User: The target is holo-[acyl-carrier-protein] synthase from Lentisphaerota, and the binder is a 74-residue minibinder. What is the site like?

Target sequence: MILGMGTDIVEISRIRKILKKNSYEFLSKVFTRKELRESQAKKNSAEYLAGRWAVKEAVSKALGCGIGSDCSWKDINTANDAKGAPKTSLSGTALKTSRKKHAGKIHVSISHEKDFAIATVILEK

Starting binder: GHSSESSKYDFDYNEEERRAAFKEFLRFMKRLGSTSKEVRKLAERNMKKVERIFRKQLGEEKFDKMFKRVEKEQ

The predicted pose of the binder on its target:
Amino acid sequence: MILGMGTDIVEISRIRKILKKNSYEFLSKVFTRKELRESQAKKNSAEYLAGRWAVKEAVSKALGCGIGSDCSWKDINTANDAKGAPKTSLSGTALKTSRKKHAGKIHVSISHEKDFAIATVILEK
Amino acid sequence: GHSSESSKYDFDYNEEERRAAFKEFLRFMKRLGSTSKEVRKLAERNMKKVERIFRKQLGEEKFDKMFKRVEKEQ
């Protein structure tokens, strides 16, 4: 049973500008250590991180709370499985919020082109 | 009989929410698709991926029924 859904689109150039400024302080407030580590192995780090940013926004929309005290940036981690498919896991207050909604599974779709990344998150019981 | 306390819900209370969410998703993809050729291509690919998820979770019959209702509701 589908309990919630959110979608977000992110301009990749926005992330590229942050990376060029070497803004590790900002990056570490938004992305998990695992996400940052995985991005360093990518040929196009900006594209990779734009997708993860879009997922975090989409999760917050699917939960109905937005990014904040009930769903923080770093409570949301997305990593690729062995087939390269994105898998999202929640921790902290985002996990507590998802449990209050009785969400059991998280489905994630990420797509990108030259200038944009889009993500959709679907919460299932 | 007039005893209503013995009645039970047996409908899927998420069915209406599921349909509404999918309808809003399709509207958003359509809006995005009218902004540029690049964004339309992106939106179309994202729609196909989301449809696969819904089909897998609902099954073909339930998905087709939901999709037809969404098309009627425009």

Reply: The site lies mostly on β-strands, which carry target residues such as Met5, Ile9, Ser109, Ser111, Ile118 and Thr120. It also takes in the target's N-terminus and its loop from Glu113 to Asp115. All structures and effects on binding described here come from a predictive model, not from experiments. Each variant is compared with the parent, meaning the best design so far.

User: What does Leu42→Asn do in the binder's third helix?

Reply: Leu42→Asn makes the design less likely to bind, by the model. It trades a hydrophobic side chain for a polar amide, but neither the starting design nor the variant is placed reliably on the target, so contacts cannot explain the result.

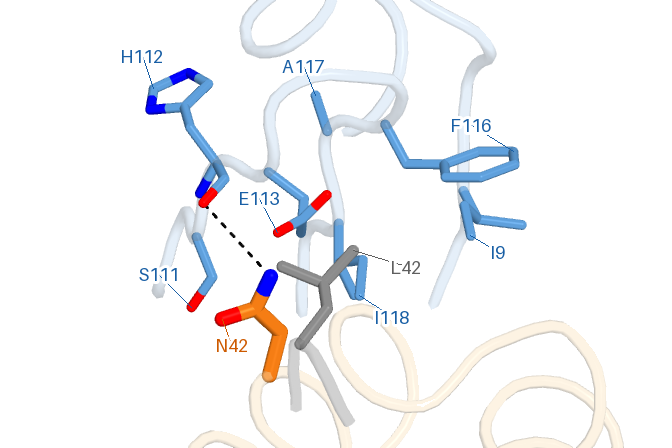
Binder mutation Leu42→Asn, with the old side chain in gray, the new one in orange and target residues, including Ile9, Phe116 and Ile118, in blue. Only one of the repeated predictions is pictured each time, with dashes for its possible hydrogen bonds; the text follows the consensus of the predictions, so the two can differ.

User: And Phe28→Asn, in the second helix?

Reply: Phe28→Asn also lowers the predicted chance of binding. The pose is uncertain before and after. Losing an aromatic ring could matter, as could asparagine's weak tendency to form helices.

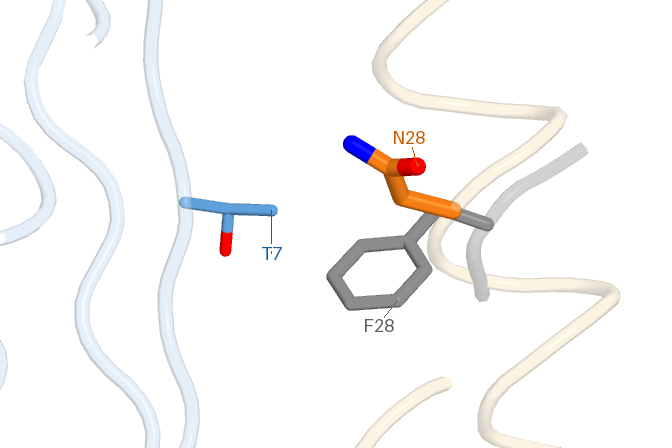
Binder mutation Phe28→Asn beside target Thr7.

User: What about Asn46→Tyr, in the third helix?

Reply: With Asn46→Tyr, the model finds binding less likely. A small amide becomes a bulky ring, again with no dependable pose to interpret. The starting design remains the parent.

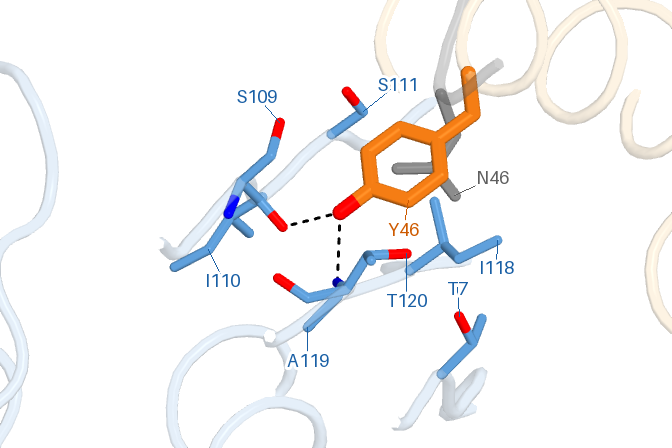
Binder mutation Asn46→Tyr with target Ser109, Ser111, Ile118 and Thr120.

User: How does Arg18→Tyr + Arg52→Ala fare?

Reply: Arg18→Tyr + Arg52→Ala is more likely to bind, by the model, and becomes the parent. The binder now has a defined pose. Its Tyr18, in the second helix, rests against target Ile2 and hydrogen-bonds to target Glu124, while its Ala52, in the third, makes no consistent target contact. Tyrosine's ring and hydroxyl plausibly suit that mixed patch, but the mutations come together, so neither can take the credit alone.

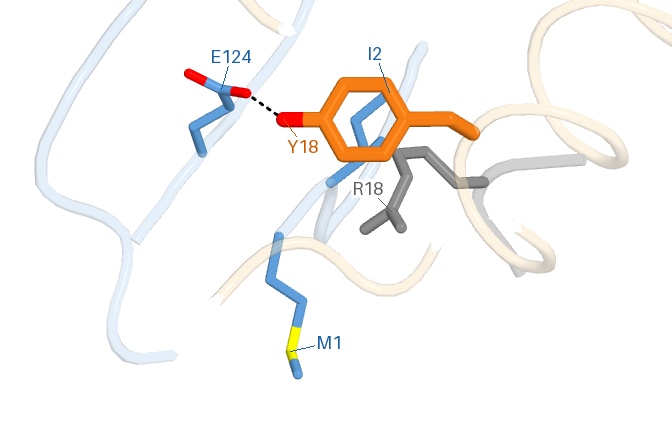
Binder mutation Arg18→Tyr with target Met1, Ile2 and Glu124.

User: What happens with Met29→Gly + Arg45→Lys?

Reply: Met29→Gly + Arg45→Lys makes binding far less likely in the prediction. In the parent, Met29 on the second helix touches target Thr7 and Ile118. Binder Arg45, on the third, lies against target Ser111, hydrogen-bonds to the His112 backbone and forms a salt bridge with Glu113. The variant has no reliable placement. Glycine removes packing surface and can loosen a helix, and lysine has less scope for hydrogen bonding than arginine, so either could be responsible.

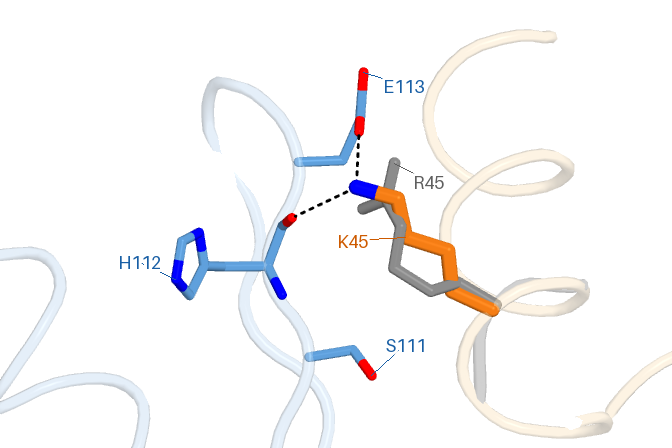
Binder mutation Arg45→Lys with target Ser111, His112 and Glu113.

User: And Glu17→Met + Lys49→Arg?

Reply: The model rates Glu17→Met + Lys49→Arg much less likely to bind. The parent's Glu17, in the second helix, touches target Met1. Its Lys49, in the third, lies along target Ser109 and hydrogen-bonds to Ser111 and the Ile110 backbone. With both mutations the pose becomes uncertain. Arginine's broader tip may fit that strand poorly, though its effect cannot be separated from methionine's.

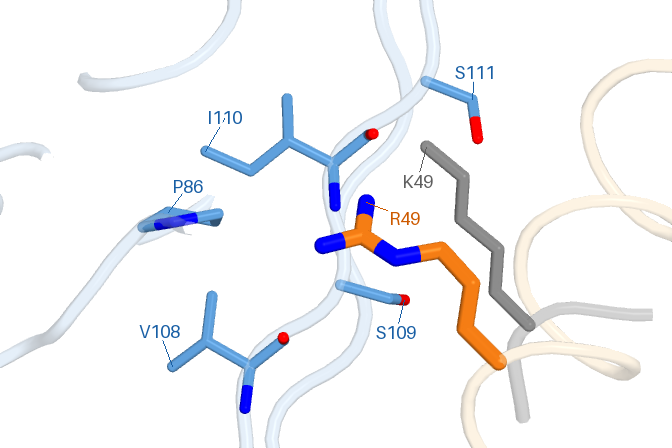
Binder mutation Lys49→Arg, laid onto the parent's pose, with target Ser109, Ile110 and Ser111.

User: What does Phe54→Ile do?

Reply: Phe54→Ile leaves the design less likely to bind, by the model. From the third helix, the parent's ring meets a hydrophobic cluster of target Ile2, Met5 and Ile122. The variant cannot be placed with confidence, perhaps because isoleucine is too small to span that cluster.

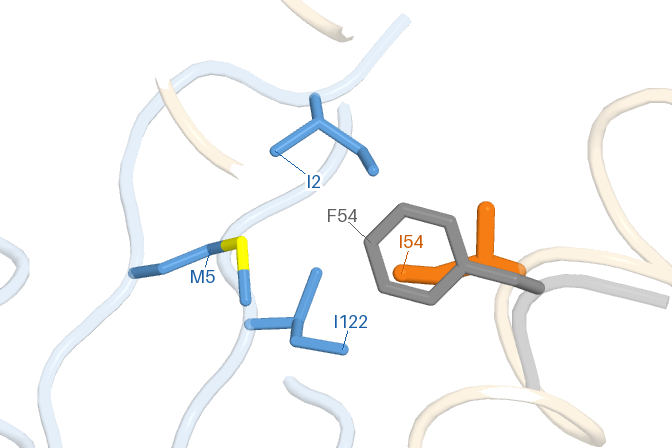
Binder mutation Phe54→Ile with target Ile2, Met5 and Ile122.

User: How about Val39→Leu?

Reply: Val39→Leu raises the predicted likelihood of binding and is carried forward. Valine at this third-helix position touches target Ile9 and Phe116, whereas leucine touches only Phe116. Elsewhere, binder Tyr18 gains packing against target Met1 and a hydrogen bond to its backbone, while binder Arg45 loses its packing against target Ser111. The local contacts do not explain the gain, though leucine's greater preference for helices may contribute.

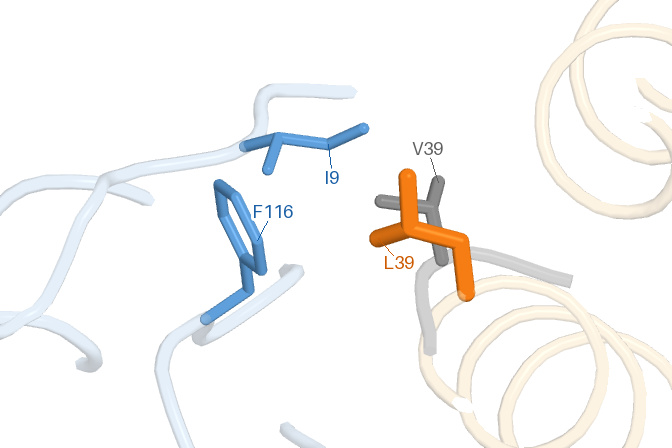
Binder mutation Val39→Leu with target Ile9 and Phe116.

User: What comes of Phe25→Val?

Reply: Binding is far less likely with Phe25→Val, according to the model. The parent's Phe25 reaches from the second helix to target Met5 and Thr120. Valine probably cannot fill the same space, and the variant has no settled pose.

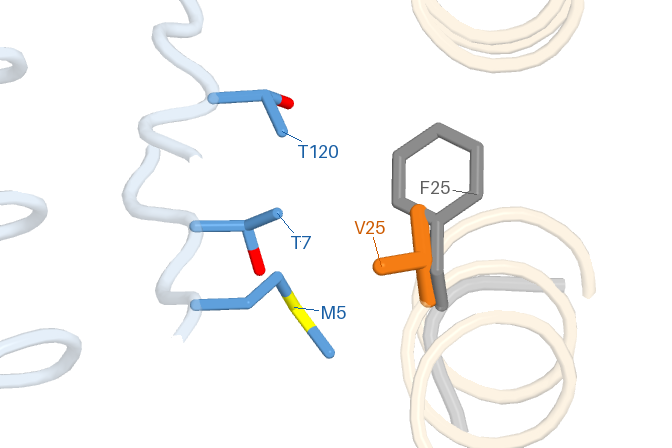
Binder mutation Phe25→Val with target Met5, Thr7 and Thr120.

User: And Lys41→Glu?

Reply: Lys41→Glu sharply reduces the modelled chance of binding. The parent's lysine, on the third helix, lies against target Glu113, while the variant's placement is uncertain. Setting one negative charge beside another is a likely cause.

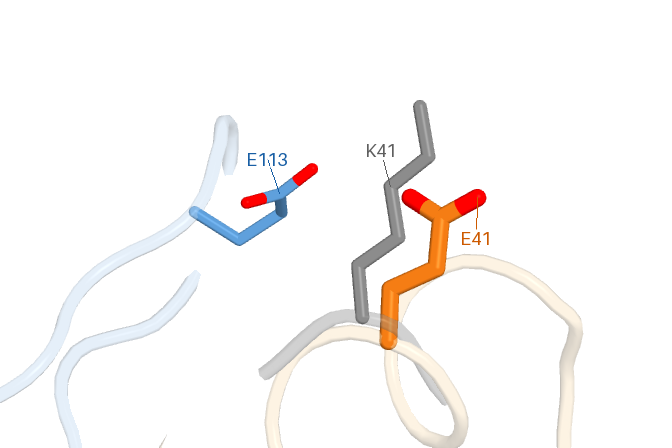
Binder mutation Lys41→Glu beside target Glu113.

User: What about Leu42→His?

Reply: Leu42→His is far less likely to bind, by the model. The parent's Leu42 nestles among target Ser111, His112, Glu113, Phe116 and Ile118, and with histidine no dependable pose remains. Together with the earlier asparagine result, this suggests that the spot needs a nonpolar side chain.

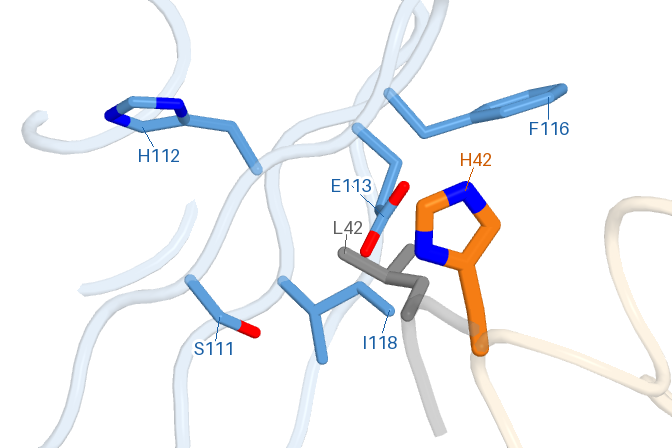
Binder mutation Leu42→His with target Ser111, His112, Glu113, Phe116 and Ile118.

User: How does Asn46→Leu turn out?

Reply: Asn46→Leu comes out less likely to bind in the model. The parent's asparagine hydrogen-bonds to target Ser109 and Thr120 and touches Ile118. Leucine touches the same residues but cannot make those bonds, which suggests that the target's hydroxyls prefer a polar partner.

Other contacts shift too. Binder Glu38 gains a hydrogen bond to the target's Lys114 backbone, and binder Arg45 gains packing against target Glu113. Binder Tyr18 loses its bond to target Glu124, and binder Met29 and Leu32 lose touch with target Ile118 and Ile9, respectively.

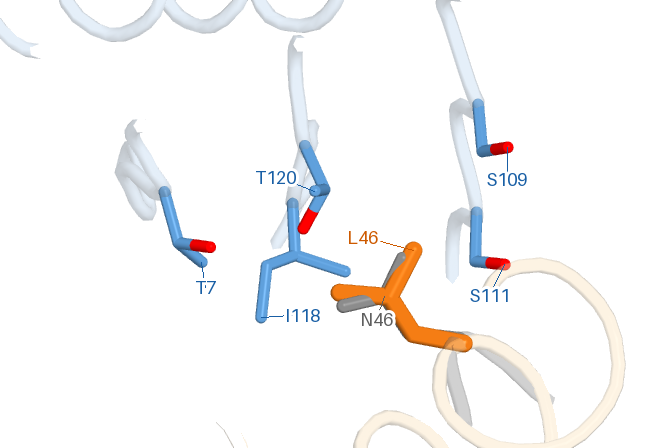
Binder mutation Asn46→Leu with target Ser109, Ile118 and Thr120.

User: What does Ile53→Met do?

Reply: Ile53→Met makes predicted binding much less likely. In the parent, this third-helix isoleucine sits against target His107 and Ile122, whereas the variant is not reliably positioned. Both side chains are hydrophobic, so isoleucine's compact, branched shape may be what matters.

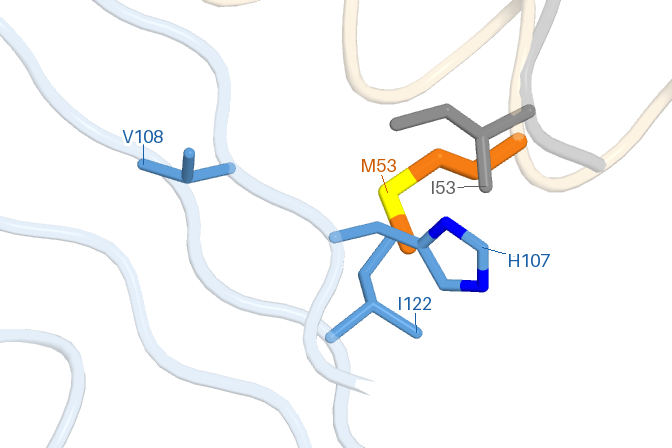
Binder mutation Ile53→Met, laid onto the parent's pose, with target His107, Val108 and Ile122.

User: And Lys41→Arg?

Reply: The model finds Lys41→Arg more likely to bind, so it becomes the parent. Arginine keeps the packing against target Glu113 and adds a salt bridge to it. Binder Glu38 also gains a hydrogen bond to the target's Lys114 backbone, and binder Arg45 again touches target Ser111. Given the glutamate result, this position seems to favor a positive charge, with arginine better shaped to pair with the carboxylate.

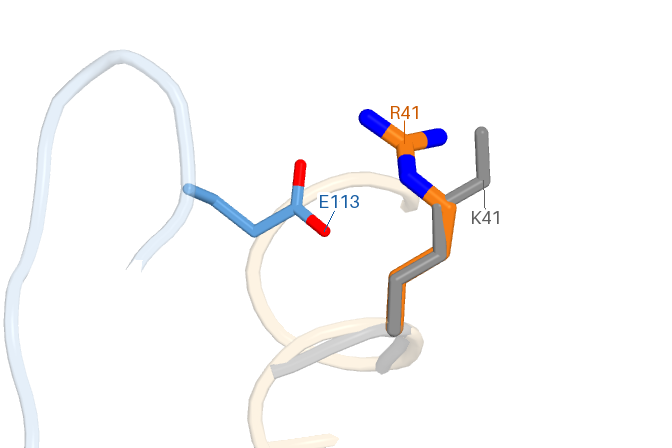
Binder mutation Lys41→Arg beside target Glu113.

User: What happens with Asn46→Glu?

Reply: Asn46→Glu improves the modelled chance of binding and is kept. Glutamate preserves the hydrogen bonds to target Ser109 and Thr120 and the contact with Ile118. It also packs against target Ser111 and hydrogen-bonds to both that serine and the Thr120 backbone. Its extra reach probably lets it engage more of this polar patch.

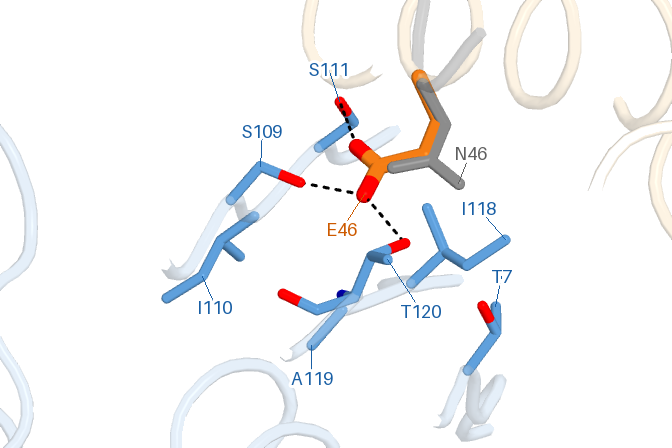
Binder mutation Asn46→Glu with target Ser109, Ser111, Ile118 and Thr120.

User: How about Glu46→Asp?

Reply: With Glu46→Asp, the design is far less likely to bind, by the model. Glutamate's hydrogen-bond network gives way to an uncertain pose. Aspartate is one carbon shorter, but so is asparagine, which does bond here. Perhaps a charge is tolerated at this spot only when it reaches enough partners to make up for leaving water.

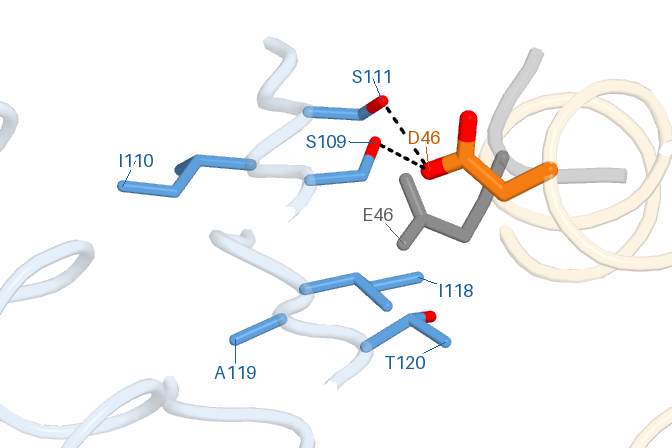
Binder mutation Glu46→Asp with target Ser109, Ser111 and Thr120.

User: And Lys49→Leu?

Reply: Lys49→Leu lowers the predicted likelihood of binding. Leucine still touches target Ser109, and binder Glu46 gains packing there, but lysine's hydrogen bonds to target Ser111 and the Ile110 backbone disappear. The strand appears to favor a hydrogen-bond donor over packing alone.

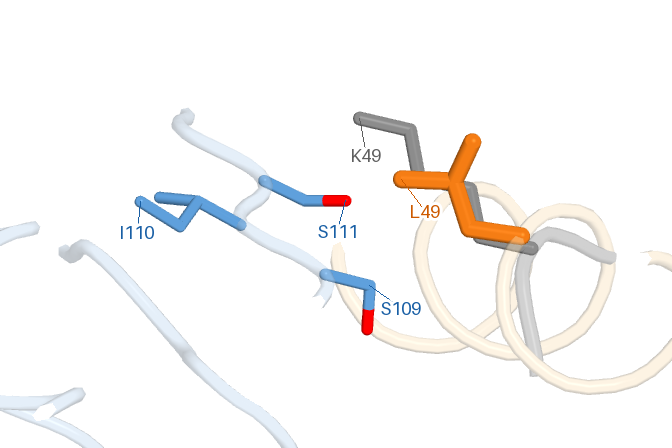
Binder mutation Lys49→Leu with target Ser109, Ile110 and Ser111.

User: Which design is best overall?

Reply: It is the one carrying Arg18→Tyr + Val39→Leu + Lys41→Arg + Asn46→Glu + Arg52→Ala. By the model, it is far more likely to bind than the starting design, and its interface is predicted with confidence.

Final binder: GHSSESSKYDFDYNEEEYRAAFKEFLRFMKRLGSTSKELRRLAEREMKKVEAIFRKQLGEEKFDKMFKRVEKEQ

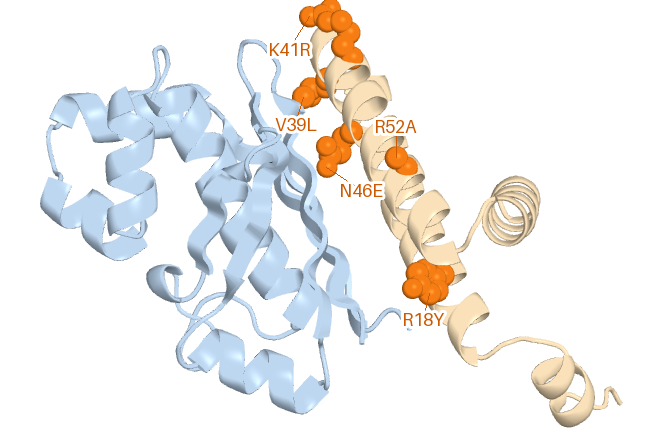
The whole final complex, with the target in pale blue, the binder in pale orange and side chains that differ from the start as orange spheres.

User: So what does this target want from a binder?

Reply: The predictions favor two helices that lay hydrophobic side chains over the target's strands. Binder Phe25 and Phe54 cover target Met5, binder Ile53 meets target His107 and Ile122, and binder Leu39 and Leu42 meet target Phe116. Binder Tyr18 links the target's N-terminus and Glu124, though its benefit is seen only together with Ala52.

Polar patches call for long, well-matched partners. The model prefers glutamate at binder position 46 for target Ser109, Ser111 and Thr120, and lysine at 49 for target Ser111 and the Ile110 backbone. Arginines at binder positions 41 and 45 pair with target Glu113.

On the binder, the predictions argue against shrinking the aromatics at 25 and 54, putting polar residues at 28 or 42, and placing a negative charge at 41. They also disfavor leucine in place of the hydrogen-bonding residues at 46 and 49, and tyrosine at 46. Even conservative swaps, such as aspartate at 46 or methionine at 53, carry a large predicted cost, so length and shape appear to matter alongside chemical class.